The target was a NUDIX hydrolase from Thermosipho.

Target sequence: MVIGANEYSILVPIIDKNYFLFEIRSKNIIQPGEVSFPGGKIEENETPVSCVIRETCEKIGTKPRIIKKMPLVVTPFNIVLHPFIGEIENKLNINKIEVETTFTAPIEIFKNPIYKNYLEVNVTPPRNFPFKLIPNGKNYNWRNGKYKVLFFKYKKHVIWGMTALIAHEAYKILKEGYL

Starting nanobody, numbered sequentially along the chain: EVQLVESGGGVVQPGGSLRLSCAASGFTISKEITYWYRQAAGIERELIASISRKGETHYVDSVKGRFTISRDNSENTMYLQMNSLRAEDTGLYYCAKPSDGRGGIFGLALHGSRVWGQGTLVTVSS

The two are predicted to dock like this:
Amino acid sequence: MVIGANEYSILVPIIDKNYFLFEIRSKNIIQPGEVSFPGGKIEENETPVSCVIRETCEKIGTKPRIIKKMPLVVTPFNIVLHPFIGEIENKLNINKIEVETTFTAPIEIFKNPIYKNYLEVNVTPPRNFPFKLIPNGKNYNWRNGKYKVLFFKYKKHVIWGMTALIAHEAYKILKEGYL
Amino acid sequence: EVQLVESGGGVVQPGGSLRLSCAASGFTISKEITYWYRQAAGIERELIASISRKGETHYVDSVKGRFTISRDNSENTMYLQMNSLRAEDTGLYYCAKPSDGRGGIFGLALHGSRVWGQGTLVTVSS
């Protein structure tokens, strides 16, 4: 259990041995056109691994074989991710209501991003914040955060942000220990 | 208050037909993506059918061609017409909708939770 965050499971799907599979989100849902991995919120009576299997079945119609649990991803939002690496068969039943299409990219491209930088995450107290109740008042030294942002490109597809970060970490894990 | 109430379950012979209803209250069914799930004894719920706001549908392979999802927007009700029923179709049937649809986080899209009905039992036995 994690206090202060909602927990989600994410699959990094391996297809045809050497490719990661990505979904492109449908126009029917929030964030249409986003390149992403299958995944969703862990339900109350559900384990992280059960969640990732369920979400993958719902979106692309195949049951993954889980190979590895990746380290948790902590975000600067109310969200913690449980990413998994899993194999899927090349026999899909895409739920077109949620997934516009899928594409694959060779795992090897996730070695070297085409762009790397950091987003700054800043604290903005609300307008009526009770500064008089904290040490140094308005001079309080707020900690600001940074969040690494990677970009990869494969053909016309751009993979960026959290999806790119997770794909890059999965590449590293597979290079070091998959065999 | 958002509610989904399933009805129409019962006992039916293999090869038979049954129509389930999902009455919605607290939201407009035509403005949501909505789902049918089923749960056999001792296993996890599985998604079997989806319908978009525009009326587009999706089915899992095990029910495709046998089940039809539809809506009556004037009654704020979703339906599941089940034909050519088999013993393996036995289970509790739930309708569902998304509970939220907030945006993703920097290039990663995330599904939220579901809002569930109470379920209606379908038993297919000879």

All structures and effects on binding described here are a prediction model's estimates, presumably reasonable but not measured.

The mutant H58E/G107K had far lower predicted affinity than the starting nanobody. In the binder's CDR2, His58 had rested against target Asn93, Asn95 and Ile97, while in CDR3 the backbone of Gly107 had hydrogen-bonded to target Glu34 and Thr163. Lysine may have been too large for so close an approach, but the mutant could not be placed reliably, leaving the cause uncertain. The starting sequence remained the working design.

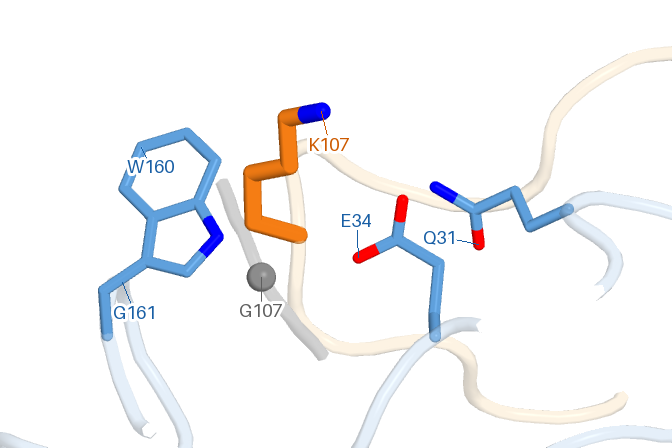
G107K beside target Glu34 and Trp160, with the old side chain gray, the new one orange and target residues blue. Each close-up shows one of several predicted models, with close polar atoms joined by dashes; the text goes by what most predictions agree on, which may be fewer bonds.

With I33T/L108N, predicted binding was weaker. Binder Ile33 had packed against target Asn28 and Ile97, which the smaller threonine only grazed. Binder Asn108 kept leucine's contact with target Met162 and hydrogen-bonded to Thr163, but gave up the packing on Ile10 and the backbone bond to Glu34. The new polar contact apparently did not repay the losses.

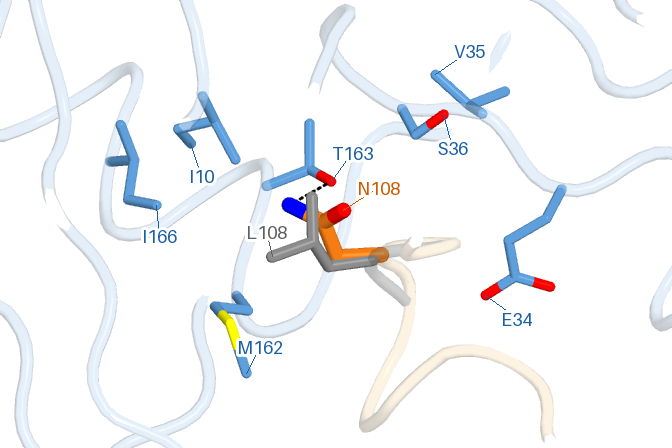
L108N among target Ile10, Glu34, Met162 and Thr163.

F106D/G107H/L108E decreased predicted affinity. Binder Phe106 had lain among target Phe77, Leu119, Tyr147 and Trp160, and aspartate left this cluster, bonding to Met162 and Thr163. Binder His107 reached target Trp160 but lacked glycine's backbone bonds, and Glu108 found no stable partner. Placing carboxylates near largely nonpolar surfaces was probably costly, since they must shed water to get there.

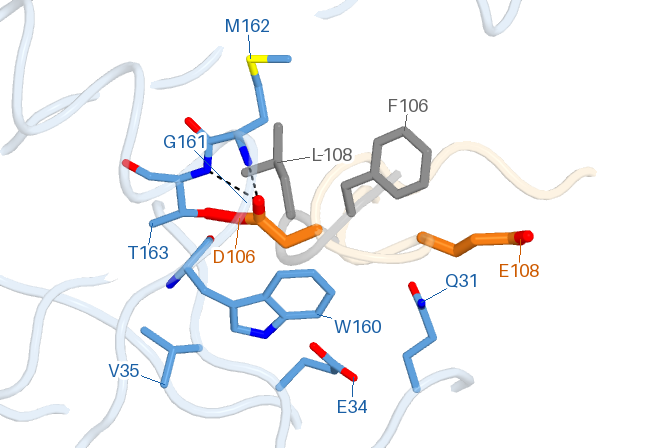
F106D and L108E near target Glu34, Trp160, Met162 and Thr163.

For I33V/Y59P/F106Y, predicted binding was much weaker. Binder Val33 touched target Ile29 in place of Asn28 and Ile97. Proline, which has no amide hydrogen, lost the backbone bond from binder position 59 to target Asn93, and neighbouring His58 lost its packing there too. Binder Tyr106 retained most of phenylalanine's contacts, except target Tyr147. With several regions disturbed, no single substitution could be blamed.

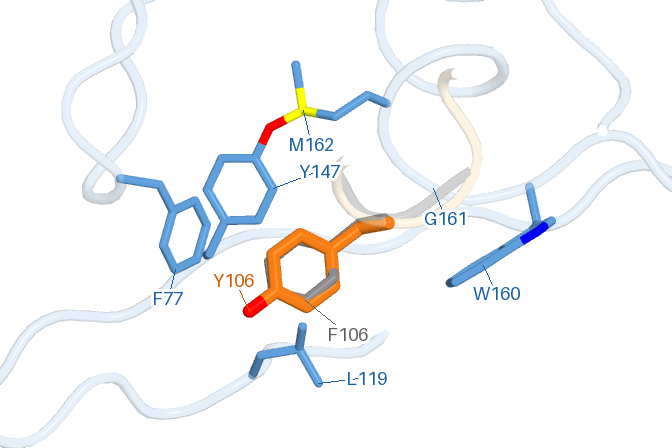
F106Y with target Phe77, Leu119, Tyr147 and Trp160.

R102D/G103I increased predicted affinity. Binder Arg102 and Gly103 had only skimmed the target loop around Ile30. Now Asp102 packed against Ile30, and Ile103 reached target Tyr8 and Ile79, although binder Leu110 gave up its own contact with Ile79. A branched hydrocarbon in place of glycine plausibly buried more nonpolar surface, but neither substitution was tested alone. This mutant became the working design.

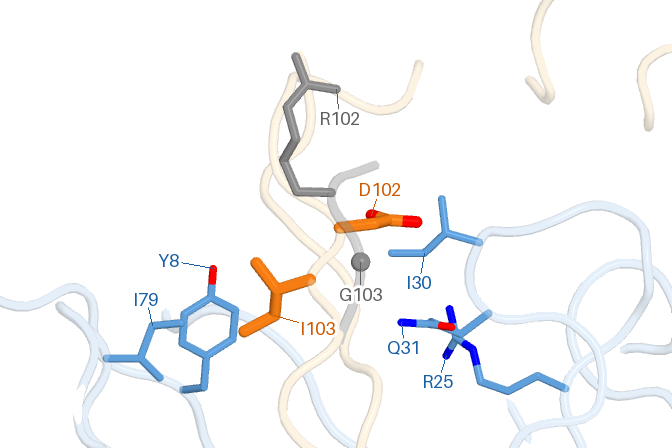
G103I and R102D with target Tyr8, Arg25, Ile30 and Ile79.

S52T/G107A/L108G was far inferior by the score to the new working design. Binder Thr52 preserved the contact with target Ile97, and Ala107 added contacts with target Trp160 and the Met162 and Thr163 backbone. Binder Gly108, however, lost leucine's packing on target Ile10 and Met162 and its backbone bond to Glu34. Removing that side chain may have left a cavity and loosened the loop.

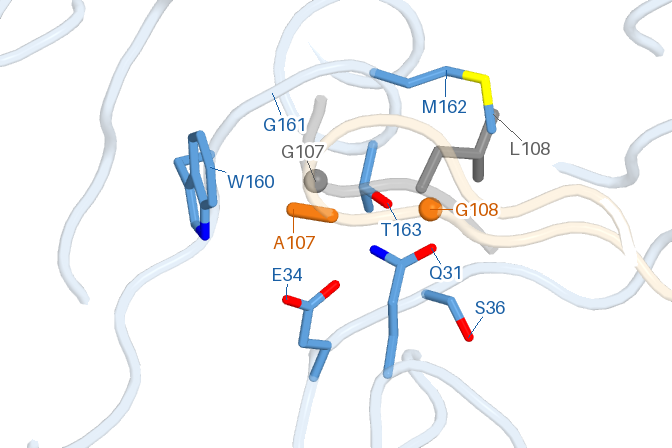
G107A and L108G beside target Glu34, Trp160, Met162 and Thr163.

Predicted affinity was lower for H58F/Y59V/S113K. Binder Phe58 still lay on target Asn95 and Ile97 but exchanged Asn93 for Ile94, and binder Val59 lacked the backbone bond to Asn93. Lys113 gained a contact with target Glu43, which was seemingly too little to offset the release of Asn93.

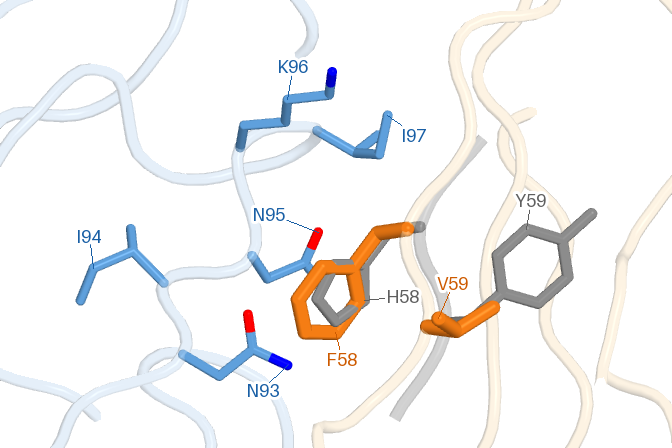
H58F and Y59V along the target stretch from Asn93 to Ile97.

R53L/G104Y/G112A left predicted affinity about unchanged and was not kept. Binder Tyr104 packed against target Ile30 and Gln31, which glycine had hardly reached, and hydrogen-bonded to the Ile30 backbone. Against that, binder Leu53 lost arginine's bond to the target Asn28 backbone, and Ile103 let go of target Ile79. Ala112, like glycine, merely brushed target Lys41. Gains and losses may have cancelled.

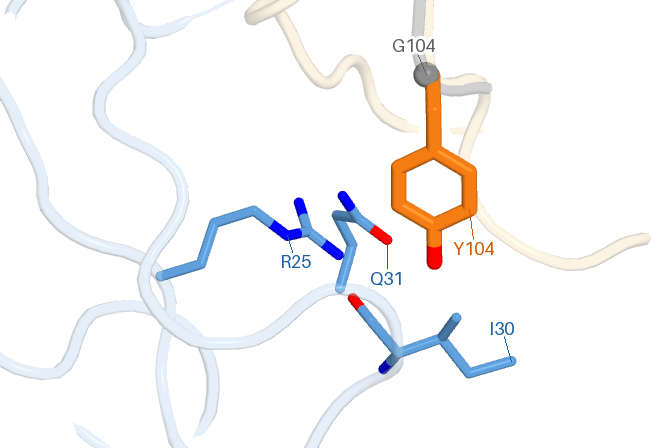
G104Y next to target Arg25, Ile30 and Gln31.

Predicted binding was essentially the same with S50G/I105V. Binder Ser50 had been only marginally in contact, so glycine removed little. Binder Val105 no longer reached target Ile79 but still met Phe77 and Met162, suggesting that a slightly smaller branched side chain sufficed. The working design stayed as it was.

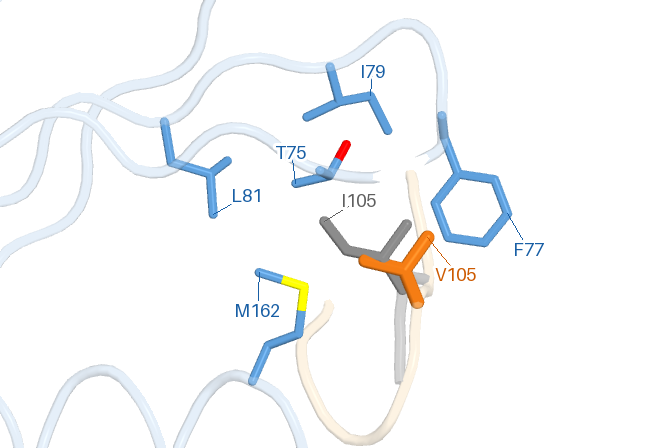
I105V among target Phe77, Ile79 and Met162.

R53F/H58P/D102N sharply decreased predicted affinity. Binder Phe53 could not replace arginine's hydrogen bond to target Asn28, Pro58 retained only Ile97 among histidine's target partners, and Asn102 scarcely met target Ile30. The pose also shifted, parting binder Ile33 from target Asn28 and Ile97 and binder Tyr35 from target Glu98. Proline may have distorted the CDR2 strand, with consequences well beyond its own position.

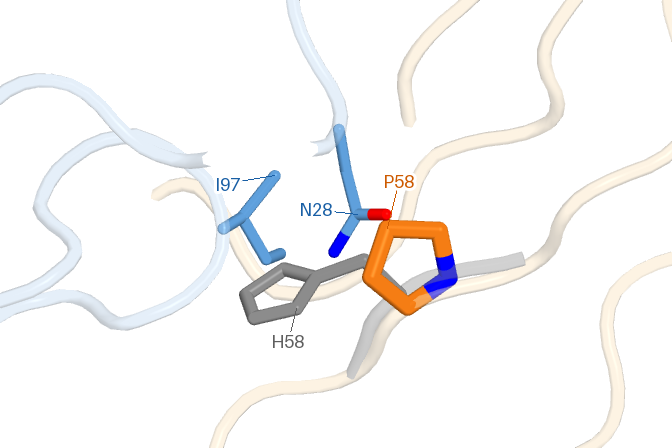
H58P near target Asn28 and Ile97, with the old binder laid onto the new pose.

The combination D102V/I105E/L110V was expected to hurt binding. Binder Val102 still touched target Ile30, but Glu105 lost target Met162 and put a charge against nonpolar Phe77 and Ile79. The shorter Val110 kept target Tyr8 while losing Ile10 and Gly39. Binder Gly107 and Leu108 also lost their backbone bonds to target Glu34, suggesting a less well seated loop.

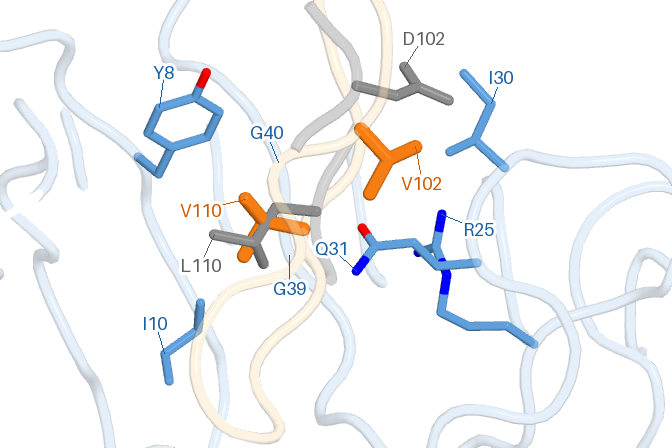
L110V and D102V with target Tyr8, Ile10, Ile30 and Gly39.

T57R/G101R/G112L gave weaker predicted binding. Neither new arginine found a firm partner, but the residues they replaced had barely engaged the target either, and binder Leu112 gained packing on target Tyr8. These contacts did not explain the result. Elsewhere, binder Glu44 approached the like charge of target Glu46, and Ala109 lost its backbone bond to target Arg25, either of which might have contributed.

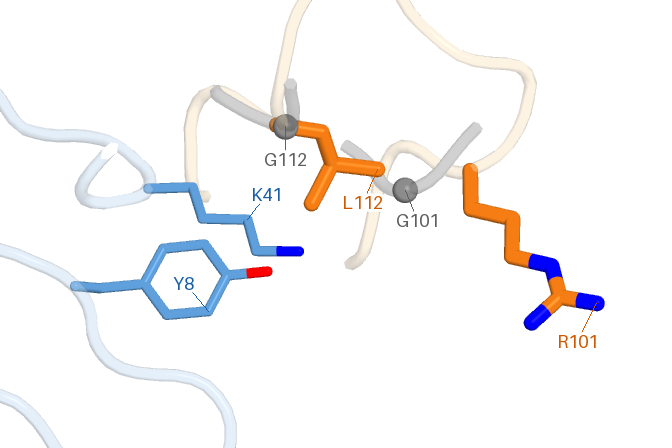
G112L and G101R near target Tyr8 and Lys41.

With Y35L/R114H, predicted affinity was far lower. Binder Tyr35 had hydrogen-bonded to target Glu98, and Arg114 had formed salt bridges with target Glu58 and Glu98. Leucine has no hydroxyl, and histidine is shorter than arginine and mostly neutral, so these interactions disappeared. The acidic patch was probably left without adequate partners.

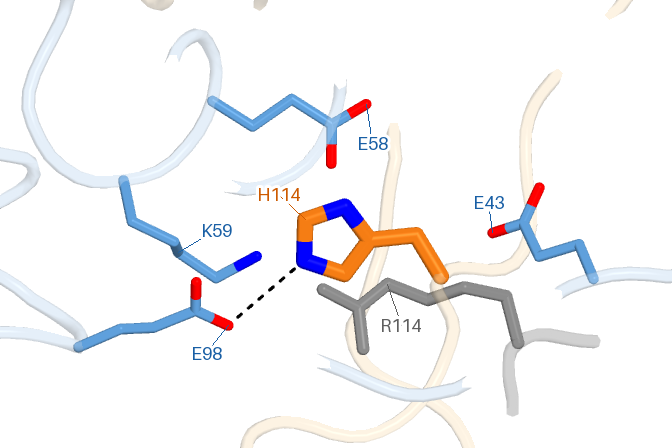
R114H with target Glu43, Glu58, Lys59 and Glu98.

For G104T/F106P/H111S, predicted binding was stronger. Binder Thr104 settled against target Ile30 and Gln31. Pro106 kept the contacts with target Phe77, Leu119, Tyr147 and Trp160 and the backbone bond to Met162, so occupying this cluster did not require an aromatic ring. Ser111 gave up histidine's bond to target Glu98 but kept those to Lys41 and Glu55, adding others to Gly39 and Lys59. Binder Asp102 also formed a salt bridge with target Arg25. The loop may have fitted more closely as a whole, and all three substitutions entered the working design.

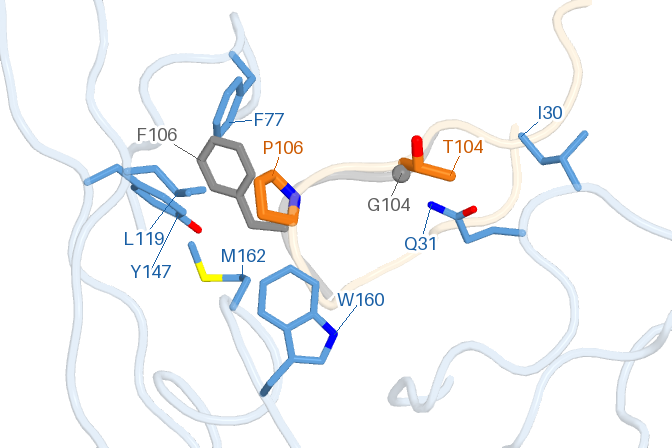
F106P and G104T with target Ile30, Gln31, Phe77, Tyr147 and Trp160.

I51Y/P106V/L108K was inferior to that design by the score. Binder position 51 had little contact before or after, and Val106 reproduced proline's contacts. Lys108 hydrogen-bonded to target Ser36 and the Phe37 backbone, but its neighbour Gly107 lost a bond to the backbone of target Thr163. Burying a charge near target Ile10 and Met162 perhaps cost more than the new bonds returned.

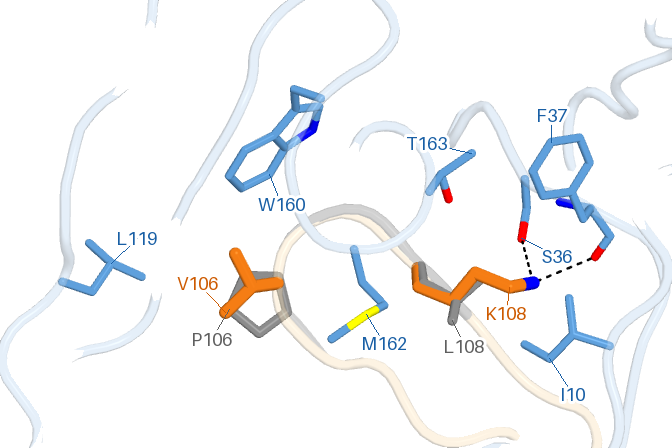
P106V and L108K among target Ile10, Ser36, Phe37, Trp160 and Met162.

S50W/I105L/S111A greatly decreased predicted affinity. Binder Ala111 kept serine's backbone bonds but, lacking a hydroxyl, lost those to target Glu55 and Lys59. Bulky Trp50 met target Asn95 and may have displaced CDR2, since binder Arg53 and Glu56 detached from target Asn28 and His58 from target Asn93. Binder Leu105 kept isoleucine's partners and added target Ile79, making it a less likely cause.

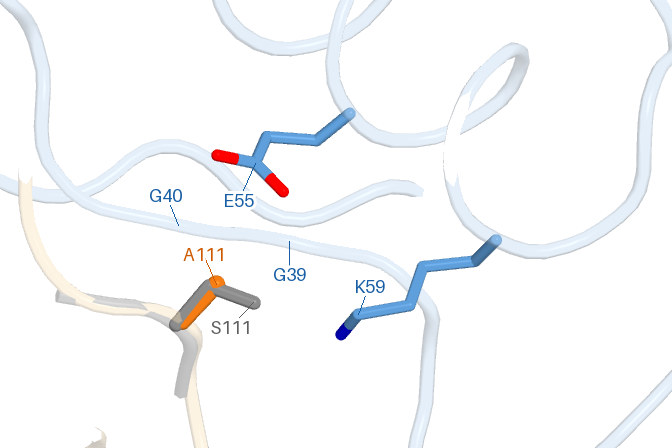
S111A beside target Gly39, Gly40, Glu55 and Lys59.

The best design overall carried R102D/G103I/G104T/F106P/H111S. Its predicted affinity was far higher than that of the starting nanobody, and its interface was modelled with confidence.

Final sequence: EVQLVESGGGVVQPGGSLRLSCAASGFTISKEITYWYRQAAGIERELIASISRKGETHYVDSVKGRFTISRDNSENTMYLQMNSLRAEDTGLYYCAKPSDGDITIPGLALSGSRVWGQGTLVTVSS

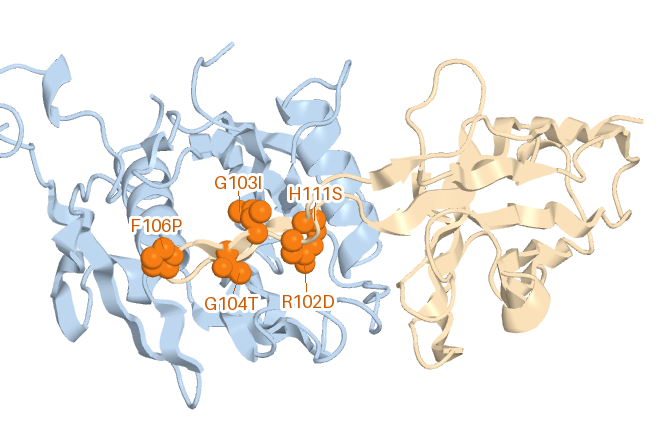
The whole final complex, with the target pale blue, the binder pale orange and side chains that differ from the start as orange spheres.

Against this target, the predictions favored a CDR3 that combined nonpolar packing with close backbone hydrogen bonding. That meant isoleucine at binder position 103 against target Tyr8 and Ile79, isoleucine or valine at 105 against Phe77 and Met162, and a nonpolar residue such as proline at 106 in the cluster around Trp160. Binder Gly107 and Leu108 held the backbone against target Glu34, and Leu110 covered target Tyr8. Around this core, the preferred binder residues were small and polar: Asp102 by target Arg25, Thr104 by Ile30 and Gln31, and Ser111 by Glu55 and Lys59.

The predictions also favored keeping the binder's hydrogen-bond donors Tyr35 and Tyr37 and its positive Arg114 opposite target Glu58 and Glu98, along with the CDR2 contacts to target Asn28 and Asn93. They disfavored mutants with charges at binder positions 105 to 108, a replacement for Leu108, proline at 58 or 59, or tryptophan at 50. Because substitutions always came in groups, these preferences for individual positions remained inferences.